Nanobody design against a RelE/ParE family toxin

The target was a type II toxin-antitoxin system RelE/ParE family toxin from an Ignavibacteriales bacterium.

Target sequence: MKNGYSIFWTDEANYNYDNIIIYLDSNWSIKEKSDFVKRLEKRLEVIKQFPEIFPKSFLSPNTHRAVLTEQITIYYSIENQIIKILSLFDVRQDPEKLKIQ

Starting nanobody, numbered sequentially along the chain: EVQLVESGGGLVQAGGFLRLSCELRGSTFSKYGMAWFRQAPGKEREFVAGMGKTAKYEEFVKGRFTISRDNAKSTVYLQMSSLKPEDTAIYFCARMARKSLGFSTVFVNYWGRGTQVTVSS

The two are predicted to dock like this:
Amino acid sequence: MKNGYSIFWTDEANYNYDNIIIYLDSNWSIKEKSDFVKRLEKRLEVIKQFPEIFPKSFLSPNTHRAVLTEQITIYYSIENQIIKILSLFDVRQDPEKLKIQ
Amino acid sequence: EVQLVESGGGLVQAGGFLRLSCELRGSTFSKYGMAWFRQAPGKEREFVAGMGKTAKYEEFVKGRFTISRDNAKSTVYLQMSSLKPEDTAIYFCARMARKSLGFSTVFVNYWGRGTQVTVSS
Repeated sequence: MKNGYSIFWTDEANYNYDNIIIYLDSNWSIKEKSDFVKRLEKRLEVIKQFPEIFPKSFLSPNTHRAVLTEQITIYYSIENQIIKILSLFDVRQDPEKLKIQ
Repeated sequence: EVQLVESGGGLVQAGGFLRLSCELRGSTFSKYGMAWFRQAPGKEREFVAGMGKTAKYEEFVKGRFTISRDNAKSTVYLQMSSLKPEDTAIYFCARMARKSLGFSTVFVNYWGRGTQVTVSS
């Protein structure tokens, strides 16, 4: 399964992940949290294997968006064999709050 | 800036010992999982040992390698014993995402440069 790409998490993406996990811990069971993490892992593996498979976003050059759940979309960019996870964005939020670092 | 500074690699005979160290600079340490991965020439980078809530080890190193951390020094260690030629690889320190639920490379936030371990027969 080698394709030469690596995944890097921005500080914004890490912050988003932590908030999602806190929400799931507070409002849902450990099964739902585990299912979310498994879904995220699988989606990131698909992105790593096929970086261009998901649609481009208009937010910046080489930025793509991959829907993870009804509420969460992954924004990522591709540079020099690095897939940069820019945000795990809750689509119910104001689009102007989307931060790409 | 976040840096992982690895040390302790080298050449050792089979059956020998090495202790790898990795200091995390520019980041809080105690909130994150830390892990060691390794990569032999022509192979994919593979998990070796990690320290989240508890220590986890890949099966091929159980009983031979021990991971530990020193929060005061922001340092994670890999004590390697009973080394085999098959352990020859570049060993990478990794800071995991904050609440690591697994040691997949897709959850690694920062990588070290790696330190070479060579085990001669």

All structures here were computer models of the target with its binder, and all binding outcomes were predicted from them rather than measured.

The first step, K99L in the binder's CDR3 loop, left predicted affinity about the same. Lys99 had formed a salt bridge with the target's Asp25, whereas leucine found no lasting partner. The binder's Asn109 gained packing against the target's Phe8 and Trp9. The salt bridge appeared dispensable, and the starting design remained the current lead.

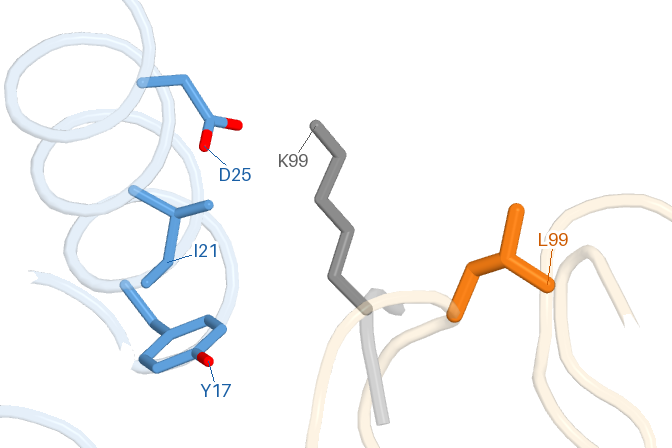
K99L near the target's Tyr17, Ile21 and Asp25, with the old side chain in gray, the new one in orange and target residues in blue. Here and below, any dashes link polar atoms that lie close in one sampled model; the text goes by what most predictions agree on, which may be fewer bonds.

R95S, also in CDR3, was not expected to change affinity appreciably. Arg95 had only grazed the target's Asn14, and the shorter serine made no consistent contact, so there was probably little to lose. The binder's framework residue Arg45 picked up packing against the target's Met1. The replacement was not kept.

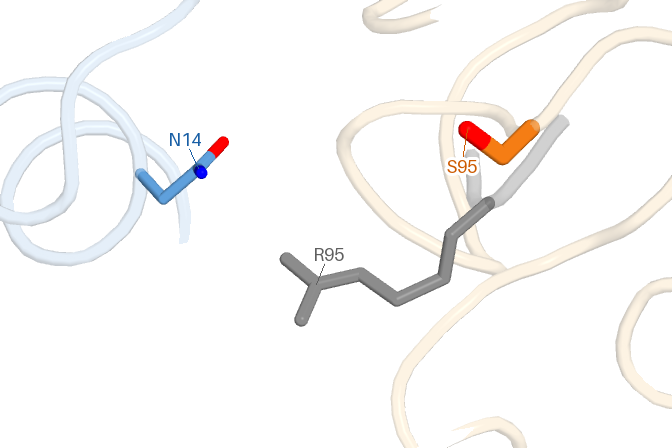
R95S beside the target's Asn14.

The CDR3 pair A97Y/T105E was predicted to bind more weakly and was dropped. Ala97 had hardly reached the target's Asn14, while tyrosine packed against Asn14 and Tyr17 and hydrogen-bonded to Asn14 and Asp18. Glu105 turned threonine's hydrogen bond with the target's Lys48 into a salt bridge. The binder's Arg98 stopped packing against Asp18, but otherwise the contacts looked favorable and did not explain the result.

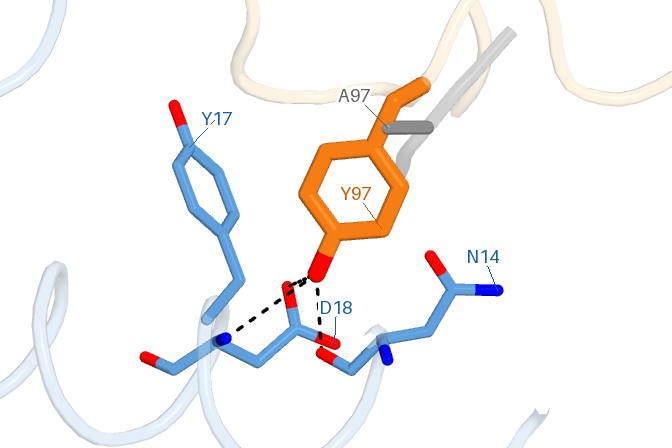
A97Y with the target's Asn14, Tyr17 and Asp18.

V108R/N109W was expected to reduce affinity sharply and was discarded. In the binder's CDR3, Val108 had lain at the edge of the target's strand residues Ile7 and Trp9, and Asn109 had hydrogen-bonded to the Trp9 backbone. The variant could not be placed reliably on the target. Such large side chains may have crowded the strand, though neither was tested alone.

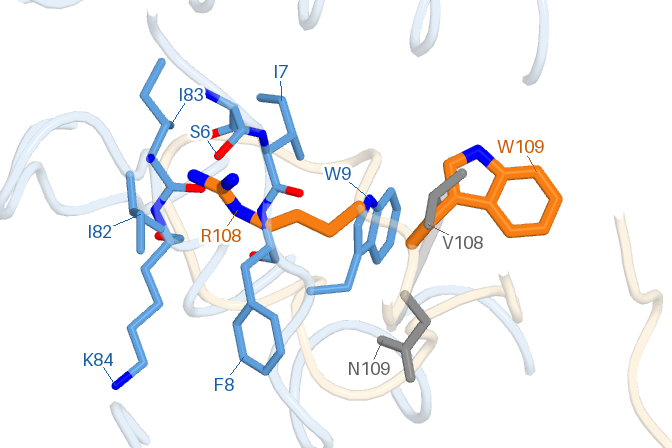
V108R/N109W laid onto the earlier design's pose, near the target's Ile7, Phe8 and Trp9.

With A97L/K99S, the nanobody was predicted to bind more tightly, and this variant became the current lead. Leu97 packed against the target's Trp9 and Tyr17, aromatic rings well suited to a nonpolar partner larger than alanine. Ser99 gave up lysine's salt bridge to Asp25 and instead packed against and hydrogen-bonded to the target's Lys33.

Between them, the binder's Arg98 lost its salt bridge to the target's Asp18 and gained a backbone hydrogen bond to Tyr17, while the binder's Leu101 added packing against the target's Lys38. The loop seemed to have settled differently, and the gain could not be assigned to either replacement alone.

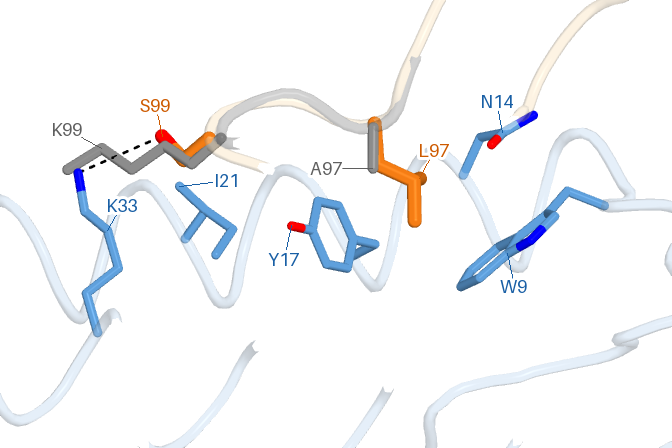
A97L/K99S, with the old binder laid onto the variant's pose, near the target's Trp9, Tyr17 and Lys33.

Weaker binding was predicted for R98F/L101P, which was not adopted. Phe98 kept the backbone hydrogen bond to the target's Tyr17 and added packing against Ile21. Leu101, further along CDR3, had covered the target's helical residues Ser34, Val37 and Lys38, but proline reached only Val37. The binder's Ser99 also lost touch with Lys33. Proline's short, rigid ring was a plausible cause, although its effect was not isolated.

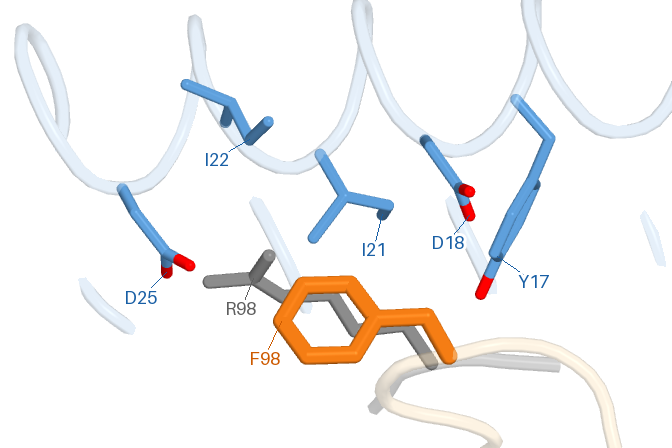
R98F among the target's Tyr17, Asp18 and Ile21.

S100L/F107V was predicted to bind far more weakly and was set aside. In CDR3, Ser100 had lightly brushed the target's Tyr17 and Val37, and Phe107 had packed against Val37 and Glu41. The variant had no dependable modeled position, so its contacts could not be read. Removing the ring may have left a gap against the helix, or leucine may have been too bulky at 100.

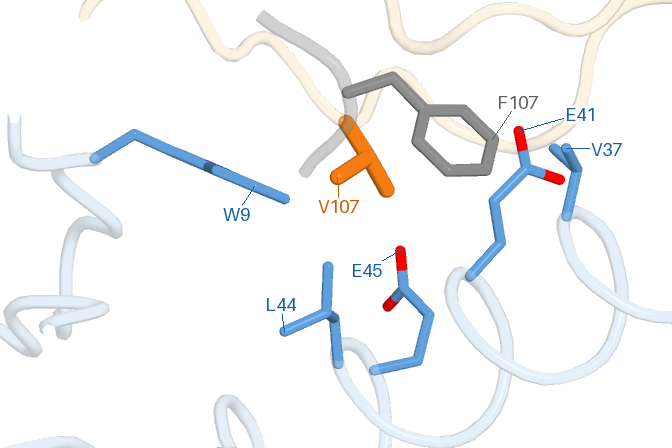
F107V near the target's Val37, Glu41 and Leu44.

The next step, S104A/F107Y, was expected to reduce affinity, so the current lead stood. Alanine lacked the hydroxyl with which the binder's Ser104 had hydrogen-bonded to the target's Glu45. Tyr107 packed against and hydrogen-bonded to the target's Glu41 but lost phenylalanine's contact with Val37. Either the missing serine bond or the poorer nonpolar fit could have been responsible.

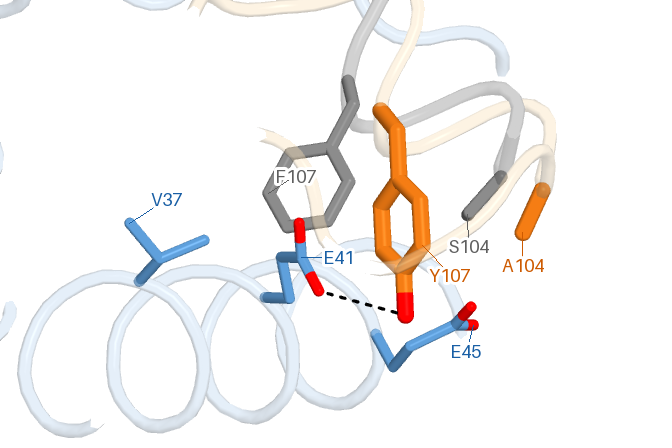
S104A/F107Y with the target's Val37, Glu41 and Glu45.

M96L/L97A also gave weaker predicted binding and was not kept. Neither methionine nor leucine at CDR3 position 96 made lasting contact with the target. Alanine at 97 still packed against the target's Trp9 but no longer against Tyr17. The binder's Arg98 lost its backbone bond to Tyr17, and Ser99 came away from Lys33. This suggested that Leu97 helped seat that stretch of the loop, though an indirect effect of M96L remained possible.

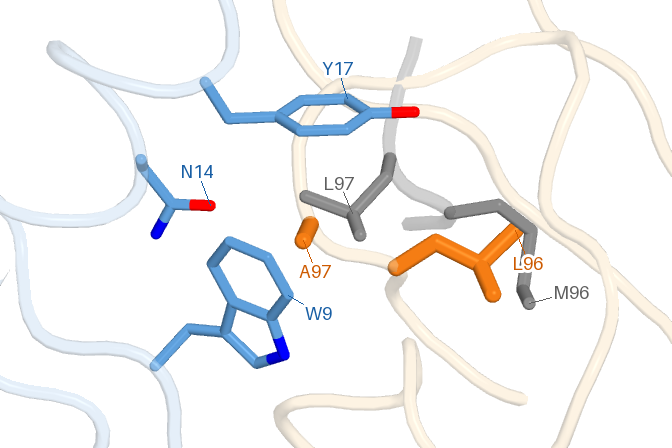
M96L/L97A near the target's Trp9, Asn14 and Tyr17.

A large fall in affinity was expected from V106N/F107K, which was discarded. The binder's Val106 had packed against the target's Ile7, Glu41, Leu44 and Glu45, bridging strand and helix, with a backbone hydrogen bond to Trp9. Asparagine hydrogen-bonded to Glu45 and Lys48, but retained only the Ile7 packing and lost the Trp9 bond. Lys107 scarcely reached Glu41 and left Val37. Polar side chains were apparently poor substitutes on this largely hydrophobic patch.

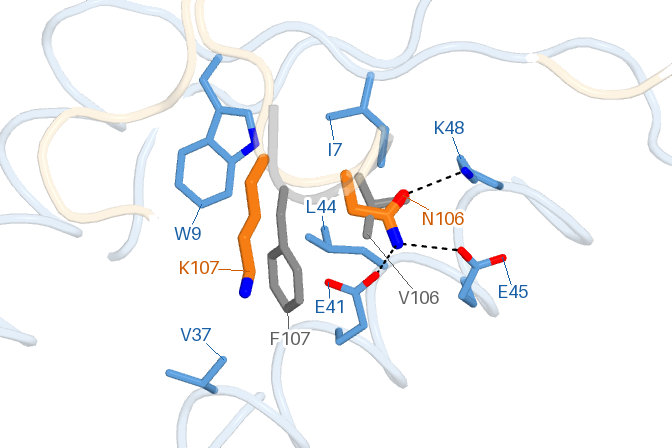
V106N/F107K with the target's Ile7, Trp9, Val37, Glu41 and Glu45.

V106K alone was likewise predicted to bind much more weakly and was rejected. Lysine kept the backbone bond to the target's Trp9 and formed a salt bridge with Glu45, but lost the packing against Ile7. The binder's Ser104 and Thr105 also lost their hydrogen bonds to the target's Glu45 and Lys48. The site seemed to need a compact nonpolar side chain more than a charge matched to the nearby glutamates.

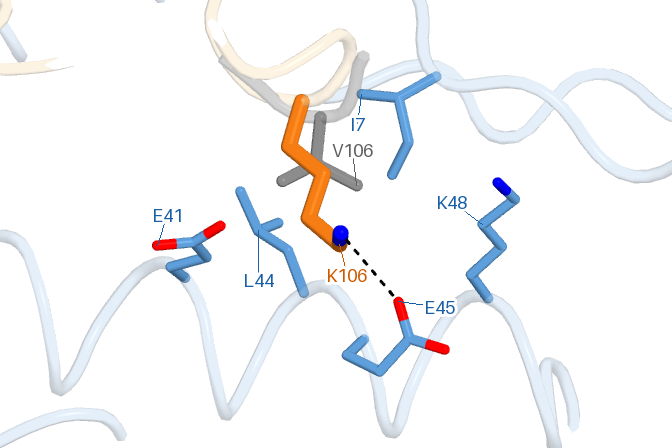
V106K among the target's Ile7, Glu41, Leu44, Glu45 and Lys48.

R98G/S99M made little difference to predicted affinity and was not carried forward. Neither new residue held a contact, so the hydrogen bonds to the target's Tyr17 and Lys33 disappeared. Other contacts shifted, with the binder's Leu97 now packing against the target's Asn14 and Leu101 moving from Lys38 to Lys33. These adjustments may have compensated, and neither Arg98 nor Ser99 looked essential.

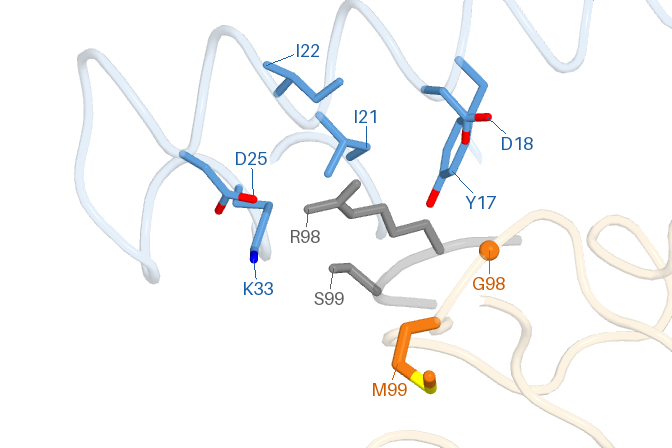
R98G/S99M near the target's Tyr17, Ile21 and Lys33.

Affinity was also expected to stay about level with R98L, leaving the current lead in place. Leucine preserved the backbone hydrogen bond to the target's Tyr17, which did not require an arginine side chain, and added packing against Ile21. That extra nonpolar contact apparently counted for little.

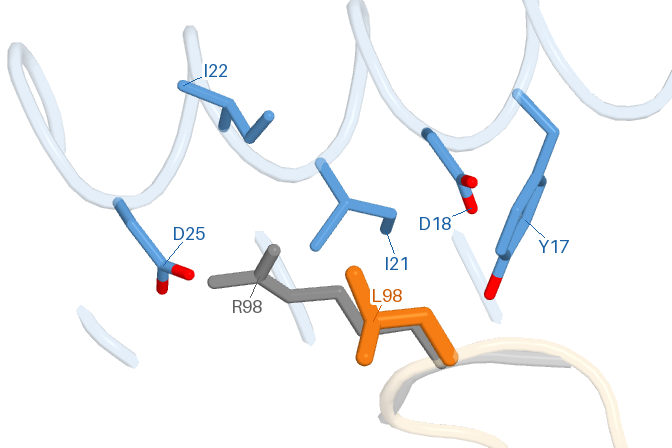
R98L beside the target's Tyr17, Asp18 and Ile21.

G102T was expected to enhance affinity, and it joined the current lead. Glycine at this CDR3 position had made no lasting contact. Threonine packed against the target's Glu41 and hydrogen-bonded to it. Its small side chain, with both a hydroxyl and a methyl group, probably suited the acidic tip and nonpolar stem of that helical glutamate.

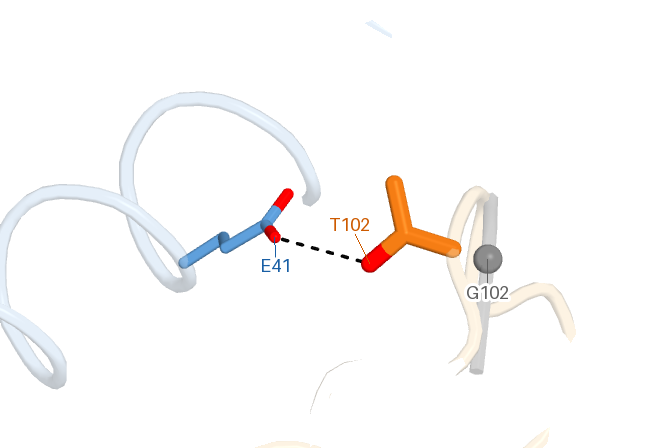
G102T beside the target's Glu41.

The S104V variant was predicted to bind more weakly and was dropped. Valine packed against the target's Glu41 but could not reproduce serine's hydrogen bond to Glu45. The binder's Thr102 lost its packing against Glu41, although Phe107 gained contact with the target's Leu44. Together with the earlier variant containing Ala104, this pointed to a preference for a hydroxyl here.

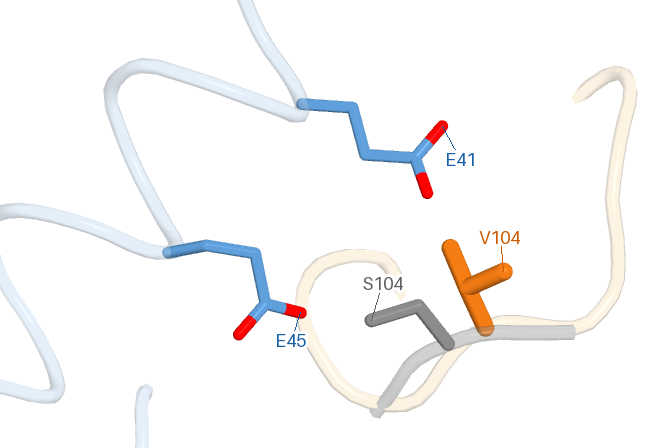
S104V with the target's Glu41 and Glu45.

L97A/S99K, which restored the starting residues at both positions, was expected to reduce affinity and was not kept. Ala97 packed against the target's Tyr17 but lost Trp9. Lys99 packed against the target's Ile21 and Lys33, giving up serine's hydrogen bond and bringing its positive charge close to that of Lys33. Reduced packing, repulsion or both could have explained the loss.

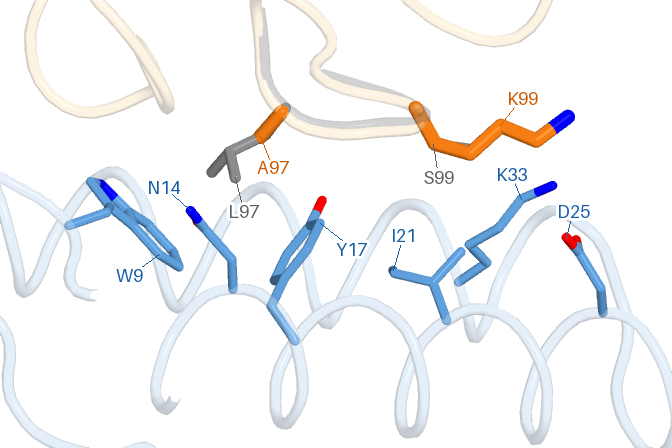
L97A/S99K near the target's Trp9, Tyr17, Ile21 and Lys33.

Tighter binding was predicted for R98V/N109T, which became the current lead. Val98 kept the backbone bond to the target's Tyr17 and also packed against that residue. Thr109 maintained packing against the target's Trp9 while giving up asparagine's packing and hydrogen bond with Asn14. The binder's Ser104 and Phe107 gained packing against the target's Glu41 and Leu44, respectively. Compact, branched side chains may have let the loop sit closer, but their separate contributions were unknown.

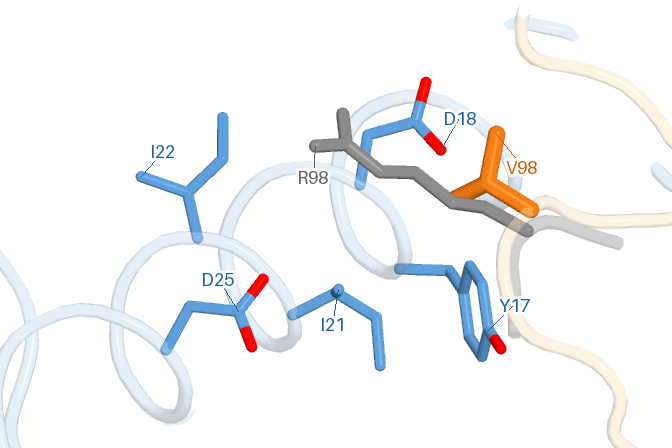
R98V near the target's Tyr17, Asp18 and Ile21.

F107L was expected to reduce affinity greatly and was discarded. The binder's Phe107 had spanned the target's Val37, Leu40, Glu41 and Leu44, whereas leucine reached only Leu40 and Glu41. The binder's Val98 lost its bond to Tyr17, and Leu101 left Lys38. A new salt bridge from the binder's Lys31 to the target's Asp18 did not make up for this. Hydrophobicity alone seemed insufficient, and the helix face probably needed the broad phenyl ring.

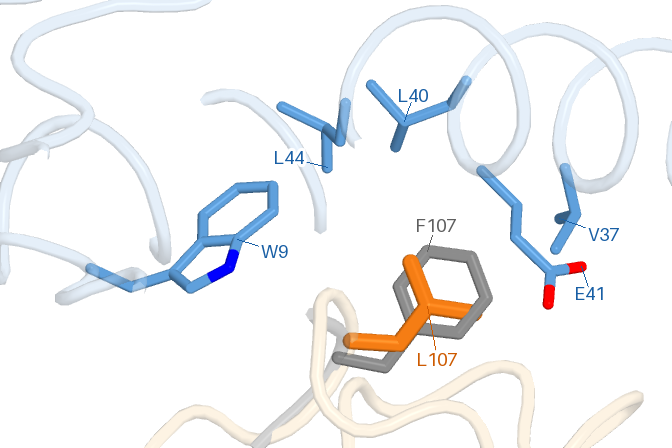
F107L with the target's Val37, Leu40, Glu41 and Leu44.

For T109F/Y110L, the prediction was much weaker binding, and the pair was not adopted. Phe109 retained packing against the target's Trp9 and added Asn14. Tyr110, at the end of CDR3, had hydrogen-bonded to the target's Asp11, but leucine had no hydroxyl to offer and made no consistent contact. The lost bond, excess bulk at 109 or both may have caused the drop.

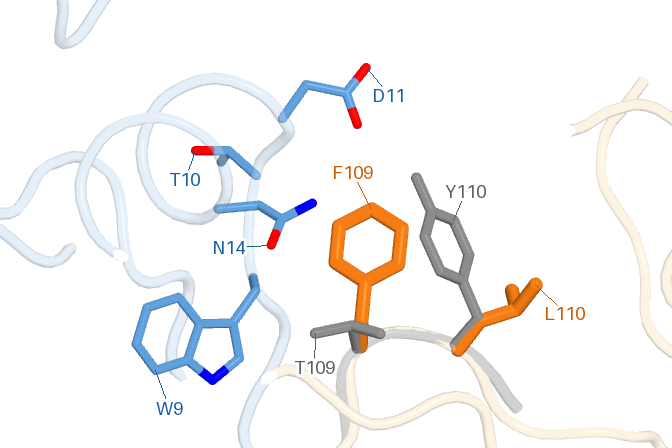
T109F/Y110L near the target's Trp9, Asp11 and Asn14.

The best design overall carried A97L/R98V/K99S/G102T/N109T. It was predicted to bind far more tightly than the starting nanobody, with a confidently modeled interface.

Final sequence: EVQLVESGGGLVQAGGFLRLSCELRGSTFSKYGMAWFRQAPGKEREFVAGMGKTAKYEEFVKGRFTISRDNAKSTVYLQMSSLKPEDTAIYFCARMLVSSLTFSTVFVTYWGRGTQVTVSS

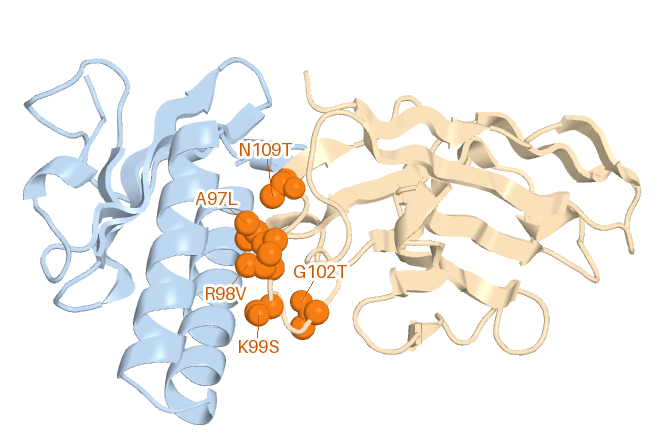
The final complex, with the target in pale blue, the binder in pale orange and side chains that differ from the start as orange spheres.

For this target, the predictions favored a CDR3 that covered the nonpolar surface across its strand and helices. The binder's Val106 and Phe107 were central. Position 106 called for a compact hydrophobic side chain against the target's Ile7 and Leu44, with a backbone bond to Trp9, and 107 called for phenylalanine across Val37, Leu40, Glu41 and Leu44. The best design extended this packing with Leu97 against the target's Trp9 and Tyr17, Val98 against Tyr17, Leu101 against Ser34, Val37 and Lys38, and Thr109 against Trp9.

Around that core, the models favored hydroxyl groups facing charged target residues. The clearest cases were the binder's Thr102 with Glu41 and Ser104 with Glu45, while Thr105 with Lys48 and Tyr110 with Asp11 were never tested alone. Binder positions 95, 98 and 99 were comparatively tolerant.

The predictions argued against lysine at 106, a smaller side chain at 107 and loss of the hydroxyl at 104. Asparagine at 106, polar groups at 107, proline at 101, alanine or tyrosine at 97 and large aromatics at 109 also warranted caution, though they were introduced only in paired replacements. No variant that added a salt bridge improved predicted affinity, so well-fitted packing and hydroxyl hydrogen bonds appeared to matter more than matching charges.